# Substitutions in an antibody Fv against UPF0201 protein Msed_1787

The starting design is an antibody Fv that sits, mainly through its heavy chain, on several strands and an adjoining loop of UPF0201 protein Msed_1787 from Metallosphaera sedula. All structures and binding effects described here are computed, not measured.

Target: MTRIVVTAEIRPSEDEDKVKVAVANFFSFKSSKVEEGKYRLFVAESDTLSSLSKFHRVLREERILDAARKYLRRGIEGDRLTFMIHKQAAYVGKITFVDSENESPLGPITYTVFHRDLEAVVDWLAPRTSRGRPLWDNPMPED

Starting design: VH: QVQLVQSGAEVKKPGASVKVSCKAFGYNFELHNIHWVRQAPGQGLEWVGWIEPIFGDTNYAQKFQGRVTMTRDTSISTAYMELSRLRSDDTAVYYCARSDGYYNAFGIWGQGTMVTVSS VL: DIQMTQSPSSVSASVGDRVTIACRASESIDDNLNWYQQRPGKAPQLLIYAADSLKSGVPSRFSGSGSGTDFTLTINSLQPEDFATYYCQQSDSNHRTFGGGTKLEIK

Backbone model:
């Protein structure tokens, strides 16, 4: 069973619609909401890995599979995978991984992926490479 | 505000069991794993295990395998640790802690629950 | 399990001193090393994650360094509130382990 939650803060200086675009550029969510807190929080959700198809494609276009694999594997704890990307870069269609909230001014976009086989999910998104090319093109795991 | 609030102190006899609760506030309980760490009087920190809230999957330190059971109730944002067949060297403060997934450190800790095992 | 060795087990120092605490892992843990401060009677508090990243709100006099097997916590210009016990902890494996702790006492 797959569950994906992607969140981004909406800081007072930010246009809410631009934050939503930044999330939507790499995540085809089924539902979303805005939660209250210290800052308003945009929360987008999906129950399918296919919602990450744009993310999968852009990792290859940017030729960042080795870097992506490193960040993704660090974020695994059991059946939960967590990682962050730079929010302003995402708005302009670029994936830039961050490993602290301070590396993304106004907060990051945070992905949380639940899946029974996260090793297969990471192998699908960011397979091992040779000279920047994937050694093989693993299929998307079942939901 | 983000916090973890634990149940109160327990006094138990050897051979009994204890169940400690850890209630989460101010965040989505389902998105973060809960770890349990204990500290015997005058001693260091000892990791006991963790539970993943969505699937209920657990991972226990080898020392506690077979004696510890971690559970959760997502409807009340609460994690539990039960330790059975207690002995005097299980006397310790038991903490719950939330891991922050992207770097897997324990950023939020409960206040601790003293468990005393004496005859 | 990955064994974590801290040294020294205790250190005496004065306000204003610079203190260094070492932590060694039994195998490479890359930068998956965290530091905690515990004041008497209190729960531990996260200081540093990923070997060298300060948790928000932690004073800049604290710094971390190292990778692989050897790590260091440095406290510059000790303040009265820094007298506590410090623990390193690896997060490289699902089975977390802590160092034995270093008690920092006022001289």
């Amino acid at each position: 069973m797959t569950r994906i939650v992607v969140t981004a803060e909406i800081r007072p200086s930010e246009d809410e619609d631009k934050v939503k675009v930044a999330v939507a550029n790499f995540f085809s969510f089924k539902s979303s909401k805005v939660e209250e807190g210290k800052y308003r929080l945009f929360v987008a959700e999906s129950d399918t890995l296919s919602s990450l198809s744009k993310f999968h494609r852009v990792l290859r276009e940017e030729r960042i599979l080795d870097a992506a694999r490193k960040y993704l594997r660090r974020g695994i704890e059991g059946d939960r995978l967590t990682f962050m990307i730079h929010k302003q870069a995402a708005y302009v269609g670029k994936i830039t991984f961050v490993d602290s909230e301070n590396e993304s001014p106004l907060g990051p976009i945070t992905y949380t992926v639940f899946h029974r086989d996260l090793e297969a999910v990471v192998d699908w998104l960011a397979p091992r490479t040779s000279r920047g090319r994937p050694l093989w093109d693993n299929p998307m795991p079942e939901d | 505000q983000v916090q973890l609030v634990q149940s109160g102190a327990e006094v138990k006899k050897p051979g009994a069991s204890v169940k400690v609760s850890c209630k989460a506030f101010g965040y989505n309980f389902e998105l973060h794993n809960i770890h349990w760490v204990r500290q015997a009087p005058g001693q260091g920190l000892e990791w006991v295990g963790w539970i993943e809230p969505i699937f209920g999957d657990t991972n226990y330190a080898q020392k506690f395998q077979g004696r510890v059971t971690m559970t959760r109730d997502t409807s009340i944002s609460t994690a539990y640790m039960e330790l059975s067949r207690l002995r005097s060297d299980d006397t310790a403060v038991y903490y719950c802690a939330r891991s922050d997934g992207y770097y897997n450190a324990f950023g939020i800790w409960g206040q601790g629950t003293m468990v005393t095992v004496s005859s | 399990d990955i064994q974590m060795t801290q040294s020294p087990s205790s250190v005496s120092a004065s306000v204003g001193d610079r203190v260094t605490i070492a932590c060694r892992a039994s195998e490479s843990i890359d930068d998956n090393l965290n530091w905690y401060q515990q004041r008497p009677g209190k729960a531990p508090q996260l200081l540093i994650y990923a070997a060298d990243s300060l948790k928000s709100g932690v004073p800049s006099r604290f710094s971390g360094s190292g990778s692989g097997t050897d790590f260091t916590l440095t406290i510059n210009s000790l303040q009265p509130e820094d007298f506590a016990t410090y623990y390193c902890q690896q997060s490289d494996s699902n089975h977390r382990t802590f160092g034995g702790g270093t008690k920092l006492e006022i001289k």

Numbering is sequential along each chain. Binder residues are labelled heavy or light, and unlabelled residues belong to the target.

Heavy N33, heavy H35, heavy S99 and light R96 make polar contacts with the target's E77. Heavy L31, heavy I54 and heavy F55 gather around F114, while heavy Y102 reaches M84.

## Design 1: heavy G to W at position 101 and Y to N at position 102

In CDR-H3, heavy G101 grazes R74, G75, R80 and T82, and heavy Y102 rests on M84. The design is probably less likely to bind, by the model, so the start remains the current lead.

The tryptophan hydrogen-bonds to T82 and covers M84, but the asparagine makes little contact, and hydrogen bonds to the R74 and E77 backbones disappear. The added bulk may displace neighbouring side chains.

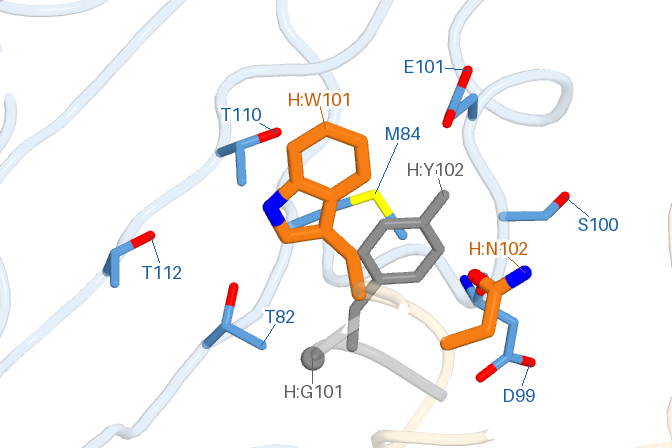
Heavy G to W at position 101 and Y to N at position 102 near T82 and M84, with old side chains gray, new ones orange and target residues blue. The close-ups each come from a single predicted structure, whose polar contacts are dashed; the text follows the consensus of the predictions, so the two can differ.

## Design 2: heavy I to F at position 54 and Y to H at position 103

Heavy I54, in CDR-H2, lies against R3 and F114, while heavy Y103 has no stable contact. Predicted affinity rises sharply, making this the current lead.

The phenylalanine keeps both contacts and adds M1, whereas the histidine only brushes R74. Broader aromatic packing is a plausible cause, though neither substitution is tested alone.

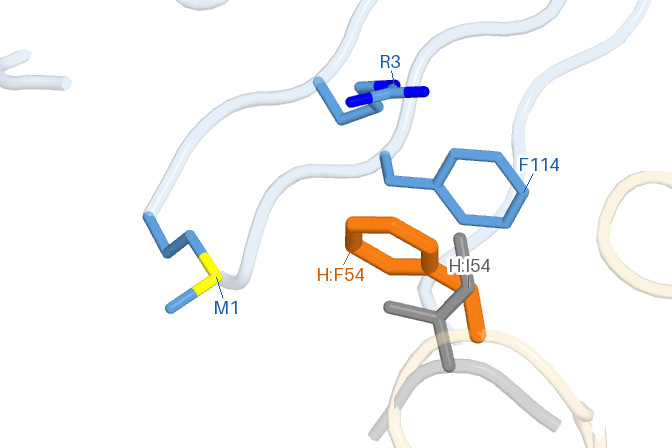
Heavy I to F at position 54, beside M1, R3 and F114.

## Design 3: heavy N to I at position 28, H to F at position 32 and N to H at position 104

In CDR-H1, heavy N28 lacks a steady partner and heavy H32 skims R80. Heavy N104 touches E77 and hydrogen-bonds to R80 and the R74 and I76 backbones. The combination is expected to help slightly and is carried forward.

The isoleucine reaches V43, and the phenylalanine still skims R80. The histidine keeps both backbone bonds, trading the R80 bond for contact with G75. Extra packing may account for the gain.

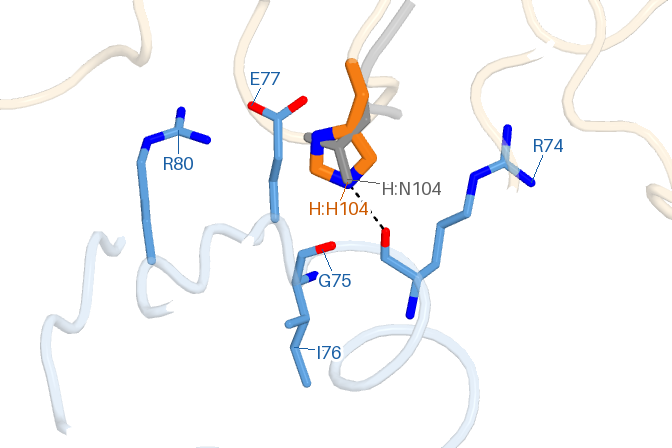
Heavy N to H at position 104, with R74 through E77 and R80.

## Design 4: heavy E to D at position 30 and E to N at position 52

In the current lead, heavy E30 only grazes F114, while heavy E52 presses against it. The pair is predicted to be beneficial, and both substitutions are kept.

The aspartate forms a salt bridge with R3, and the asparagine stays against F114. Removing a charge beside this hydrophobic ring and the acidic D79 may also contribute.

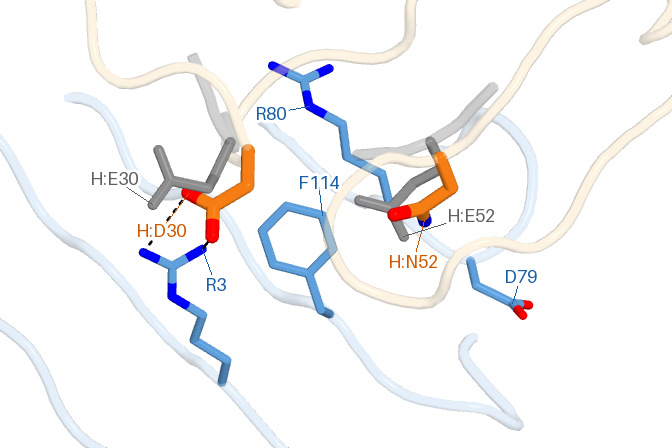
Heavy E to D at position 30 and E to N at position 52, with R3, D79 and F114.

## Design 5: heavy L to W at position 31 and H to N at position 103

Heavy L31 fits against V5 and F114, its backbone bonding to R80. Heavy H103 now hydrogen-bonds to the D99 backbone. Predicted affinity falls steeply, and the current lead stands.

The tryptophan spreads to T7 and V43, but the R80 bond and R3 salt bridge vanish, and the asparagine loses D99. The large ring may crowd a site that suits leucine, although the two effects cannot be separated.

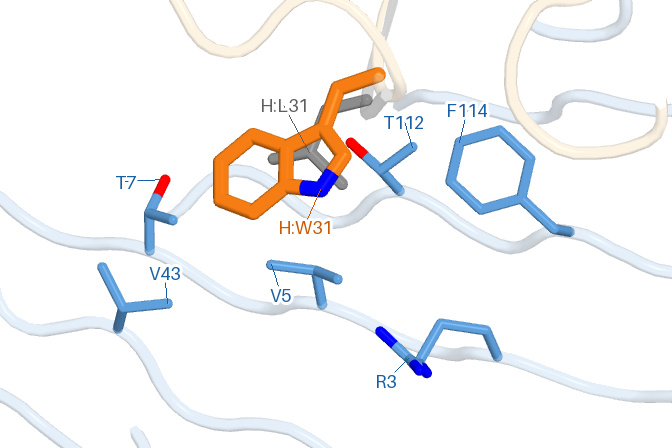
Heavy L to W at position 31, among V5, T7, V43 and F114.

## Design 6: heavy F to D at position 55 and H to Q at position 104

Heavy F55 contacts M1, D79, F114, H115 and R116, and heavy H104 bonds to the backbone from R74 to I76. The pair is predicted to be neutral and is not kept.

The aspartate sheds most of that packing and approaches the like-charged D79, while the glutamine retains two backbone bonds. New contacts, including a bond from heavy N52 to D79, may compensate.

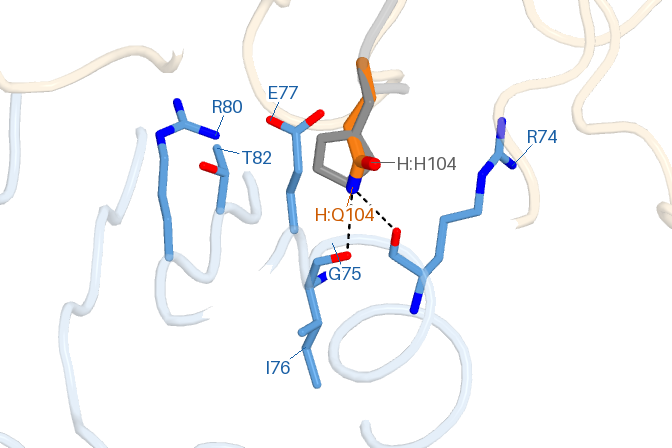
Heavy H to Q at position 104, alongside R74 through E77.

## Design 7: heavy D to S at position 57 and Y to P at position 102

Heavy D57 forms a salt bridge with R116 but sits near the acidic D79. Heavy Y102 lies across Y71, R74, G75 and D99. By the model, this design is slightly more likely to bind, and it becomes the current lead.

The serine and heavy N52 both hydrogen-bond to D79, and the proline settles on M84. Relief of charge repulsion may outweigh the lost salt bridge.

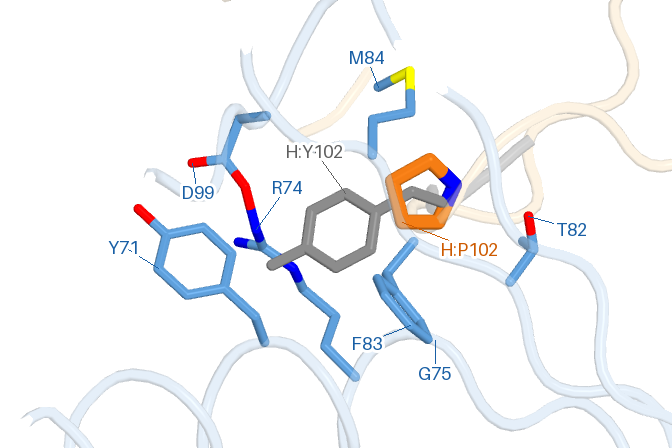
Heavy Y to P at position 102, with Y71, R74, M84 and D99.

## Design 8: heavy D to Y at position 30 and light R to H at position 96

Heavy D30 forms a salt bridge with R3, as light R96, in CDR-L3, does with E77. Predicted affinity hardly moves, so neither substitution is adopted.

Both bridges become hydrogen bonds, and the tyrosine adds packing against V5 and F114, perhaps offsetting the lost charge pairing.

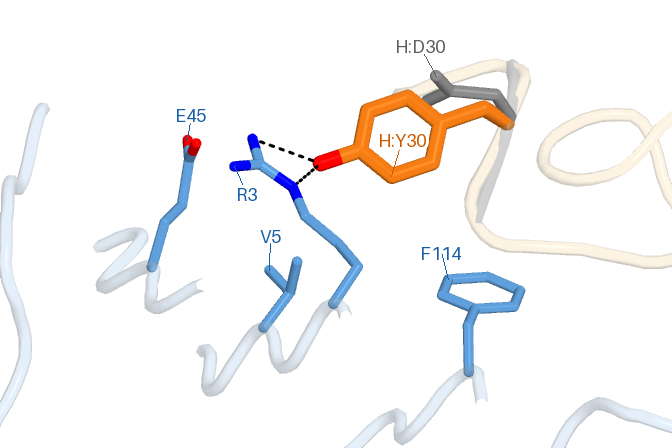
Heavy D to Y at position 30, near R3, V5 and F114.

## Design 9: heavy F to Y at position 32 and P to Y at position 102

Heavy F32 brushes R80, and heavy P102 sits on M84. The pair is expected neither to help nor to hurt, leaving the current lead in place.

Heavy Y32 remains peripheral. Heavy Y102 contacts R74, T82 and M84 and hydrogen-bonds to D99, so a larger footprint need not raise predicted affinity.

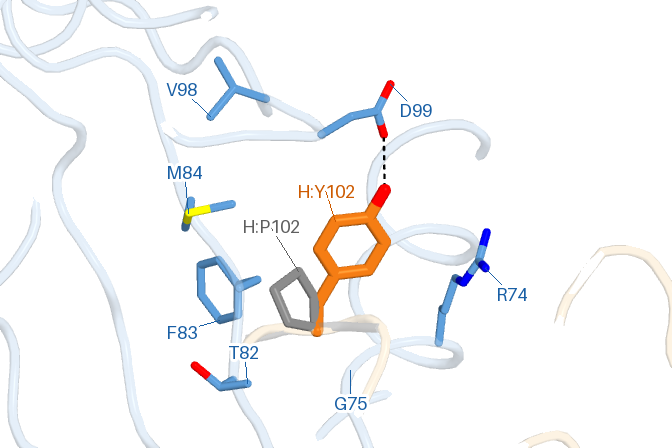
Heavy P to Y at position 102, with R74, T82, M84 and D99.

## Design 10: light N to R at position 32 and S to N at position 53

Light N32, in CDR-L1, just reaches R74, and light S53, in CDR-L2, has no lasting contact. The predicted effect is neutral, and both substitutions are dropped.

The arginine lies against the like-charged R74, a cost possibly balanced by a new salt bridge from light D30 to R74. The asparagine merely grazes S100.

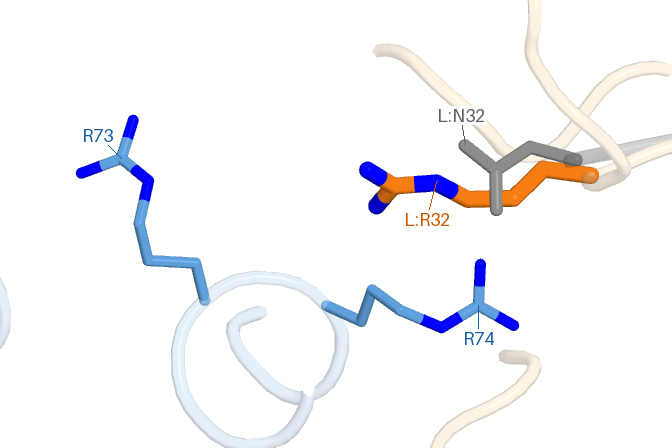
Light N to R at position 32, beside R73 and R74.

## Design 11: heavy N to Y at position 33, heavy S to Y at position 99 and light R to Y at position 96

All three original residues engage E77, the heavy pair through hydrogen bonds and light R96 through a salt bridge. The design is far less likely to bind, by the model, and is discarded.

No reliable placement on the target emerges, so new contacts cannot be described. Three bulky rings probably overfill the polar pocket around E77.

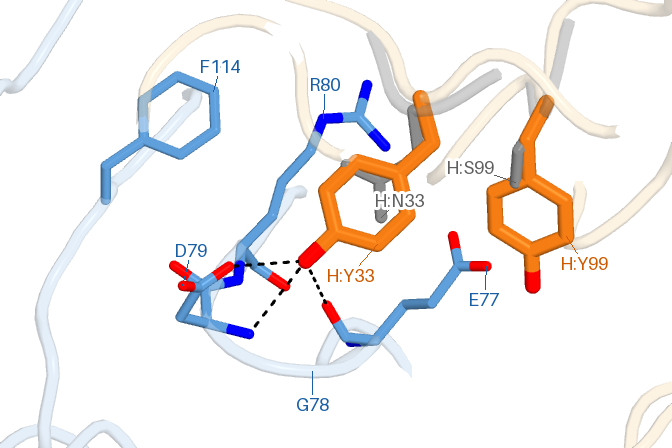
Heavy N to Y at position 33 and S to Y at position 99, with E77 through R80.

## Design 12: heavy F to E at position 54 and P to T at position 102

Heavy F54 covers M1, R3 and F114, while heavy P102 meets M84. Together the substitutions are predicted to be deleterious, and the current lead stays.

The glutamate gains a salt bridge with R3 but loses M1, and the threonine shifts to T82 and F83. Reduced hydrophobic contact with either methionine could be responsible.

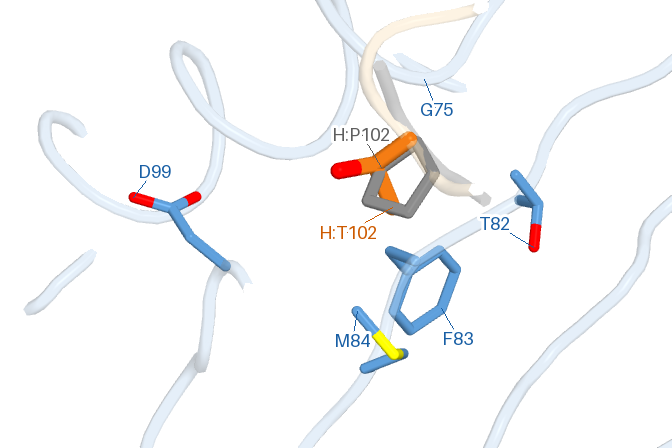
Heavy P to T at position 102, near T82, F83 and M84.

## Design 13: heavy D to E at position 30 and F to Y at position 32

Heavy D30 pairs with R3, and heavy F32 lightly touches R80. Predicted affinity is essentially level, so nothing carries forward.

The longer glutamate loses the salt bridge, while the tyrosine behaves like the phenylalanine. This suggests that the R3 bridge contributes little by itself.

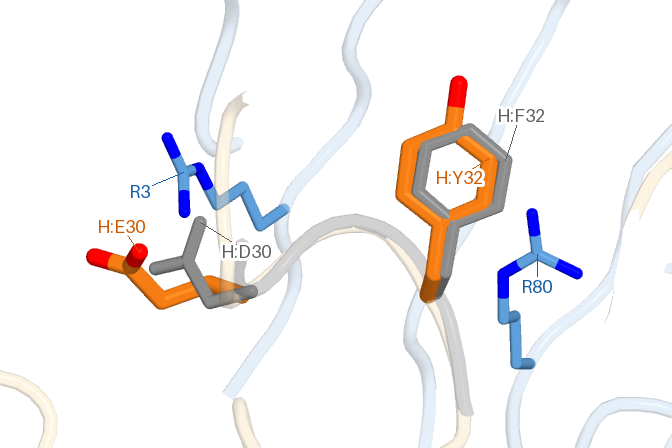
Heavy D to E at position 30 and F to Y at position 32, with R3 and R80.

## Design 14: heavy I to L at position 28, H to N at position 35 and F to Y at position 54

Heavy I28 touches V43, heavy H35 hydrogen-bonds to E77, and heavy F54 spans M1, R3 and F114. The model finds this design about as likely to bind as the current lead, which is retained.

Leucine and tyrosine preserve the packing, as befits conservative replacements. The asparagine loses the E77 bond, which appears dispensable here.

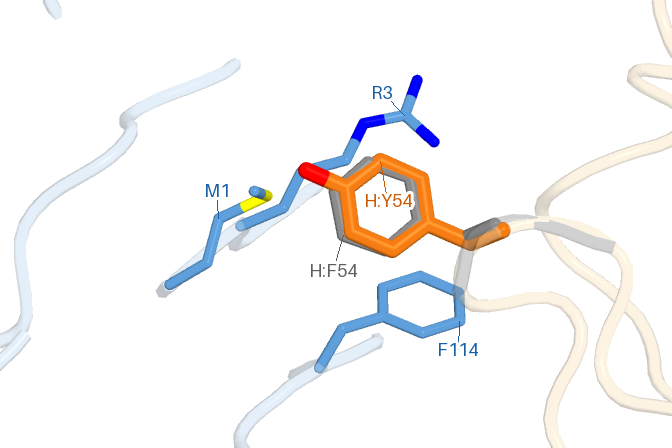
Heavy F to Y at position 54, against M1, R3 and F114.

## Design 15: heavy H to Y at positions 35 and 103

Heavy H35 bonds to E77, while heavy H103 now scarcely reaches D99. No appreciable change in affinity is predicted, and the histidines stay.

Heavy Y35 keeps the E77 bond, and heavy Y103 bonds to R74 and D99. Heavy N33 loses some contact with E77 and R80, possibly cancelling the gains.

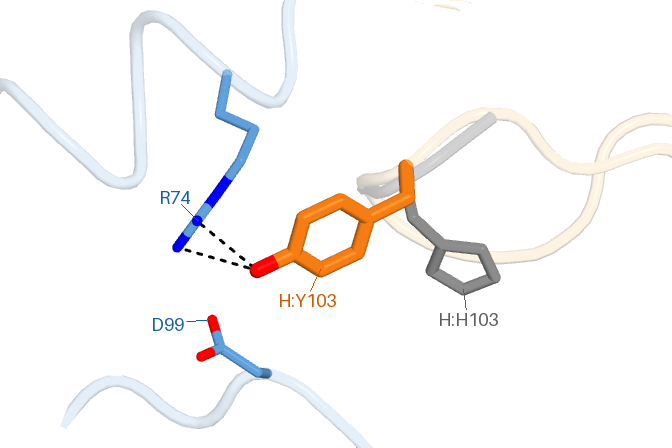
Heavy H to Y at position 103, with R74 and D99.

## Design 16: heavy N to G at position 52 and P to F at position 102

Heavy N52 bonds to D79 and touches F114, and heavy P102 rests on M84. This pair is predicted to be neutral and is set aside.

Glycine gives up both contacts, while the phenylalanine keeps M84 and adds R74 and D99. Loss in one loop may balance gain in the other.

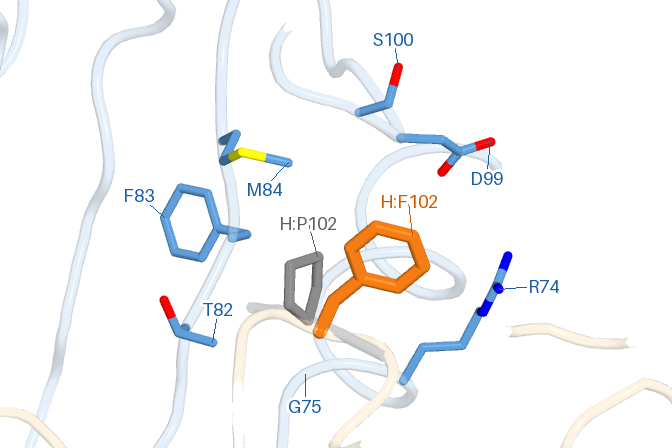
Heavy P to F at position 102, near R74, M84 and D99.

## Design 17: heavy F to D at position 55 and P to S at position 102

Heavy F55 lies among M1, D79 and F114 through R116, and heavy P102 contacts M84. The combination is expected to hurt and is not adopted.

The aspartate loses that packing and faces D79, whose bond to heavy N52 breaks. The serine touches T82 instead of M84. Since the same aspartate is tolerated in design 6, the serine or the altered surroundings may make the difference.

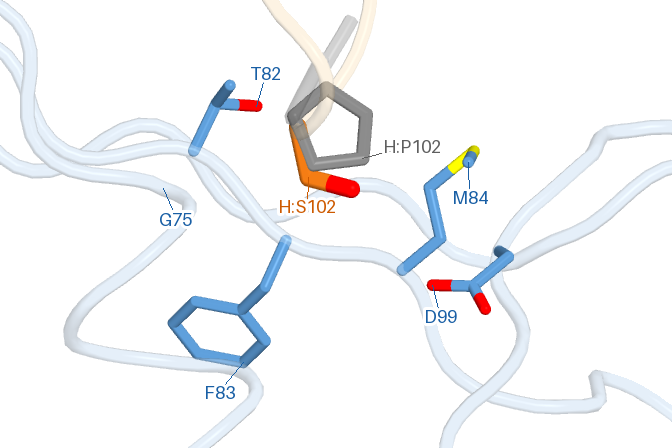
Heavy P to S at position 102, beside T82 and M84.

## Design 18: heavy F to D at position 54 and S to N at position 57

Heavy F54 rests against M1, R3 and F114, and heavy S57 hydrogen-bonds to D79. Predicted affinity falls, so the current lead holds.

The asparagine keeps its bond to D79, though heavy N52 loses its own. The aspartate pairs with R3 but leaves M1. As in design 12, a salt bridge seems a poor exchange for aromatic packing.

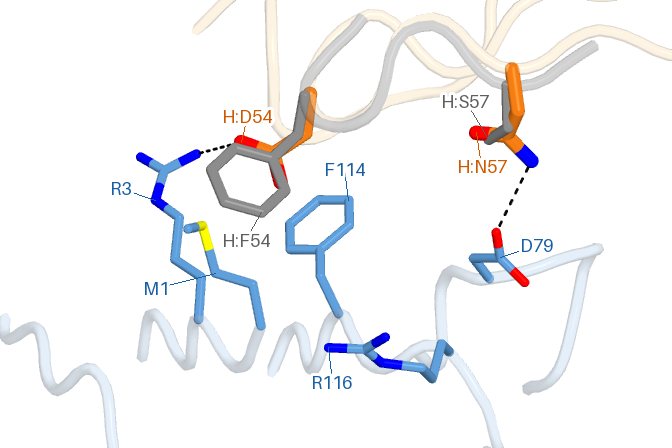
Heavy F to D at position 54 and S to N at position 57, with M1, R3, D79 and F114.

## The final design

Design 7 is the best overall and, by the model, far more likely to bind than the start. It combines the heavy-chain substitutions of designs 2, 3, 4 and 7.

Final design: VH: QVQLVQSGAEVKKPGASVKVSCKAFGYIFDLFNIHWVRQAPGQGLEWVGWINPFFGSTNYAQKFQGRVTMTRDTSISTAYMELSRLRSDDTAVYYCARSDGPHHAFGIWGQGTMVTVSS VL: DIQMTQSPSSVSASVGDRVTIACRASESIDDNLNWYQQRPGKAPQLLIYAADSLKSGVPSRFSGSGSGTDFTLTINSLQPEDFATYYCQQSDSNHRTFGGGTKLEIK

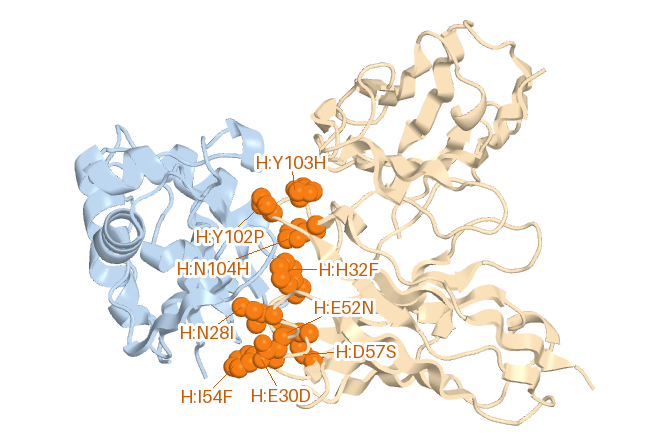
The final complex, with the target pale blue, the binder pale orange and side chains that differ from the start as orange spheres.

## What this target wants from a binder

Because substitutions always come in groups, preferences at single positions are inferences. Around E77, the predictions favor a polar pocket of heavy N33, heavy S99 and light R96, with heavy H104 bonding to the nearby backbone. Around F114, they favor leucine at heavy 31 and an aromatic ring at heavy 54, supported by heavy F55. Neutral hydrogen-bonding residues at heavy 52 and 57 suit D79, and proline or an aromatic residue at heavy 102 suits M84.

The predictions argue against filling the E77 pocket with several large rings, and against tryptophan at heavy 31, acids at heavy 54 and small polar residues at heavy 102.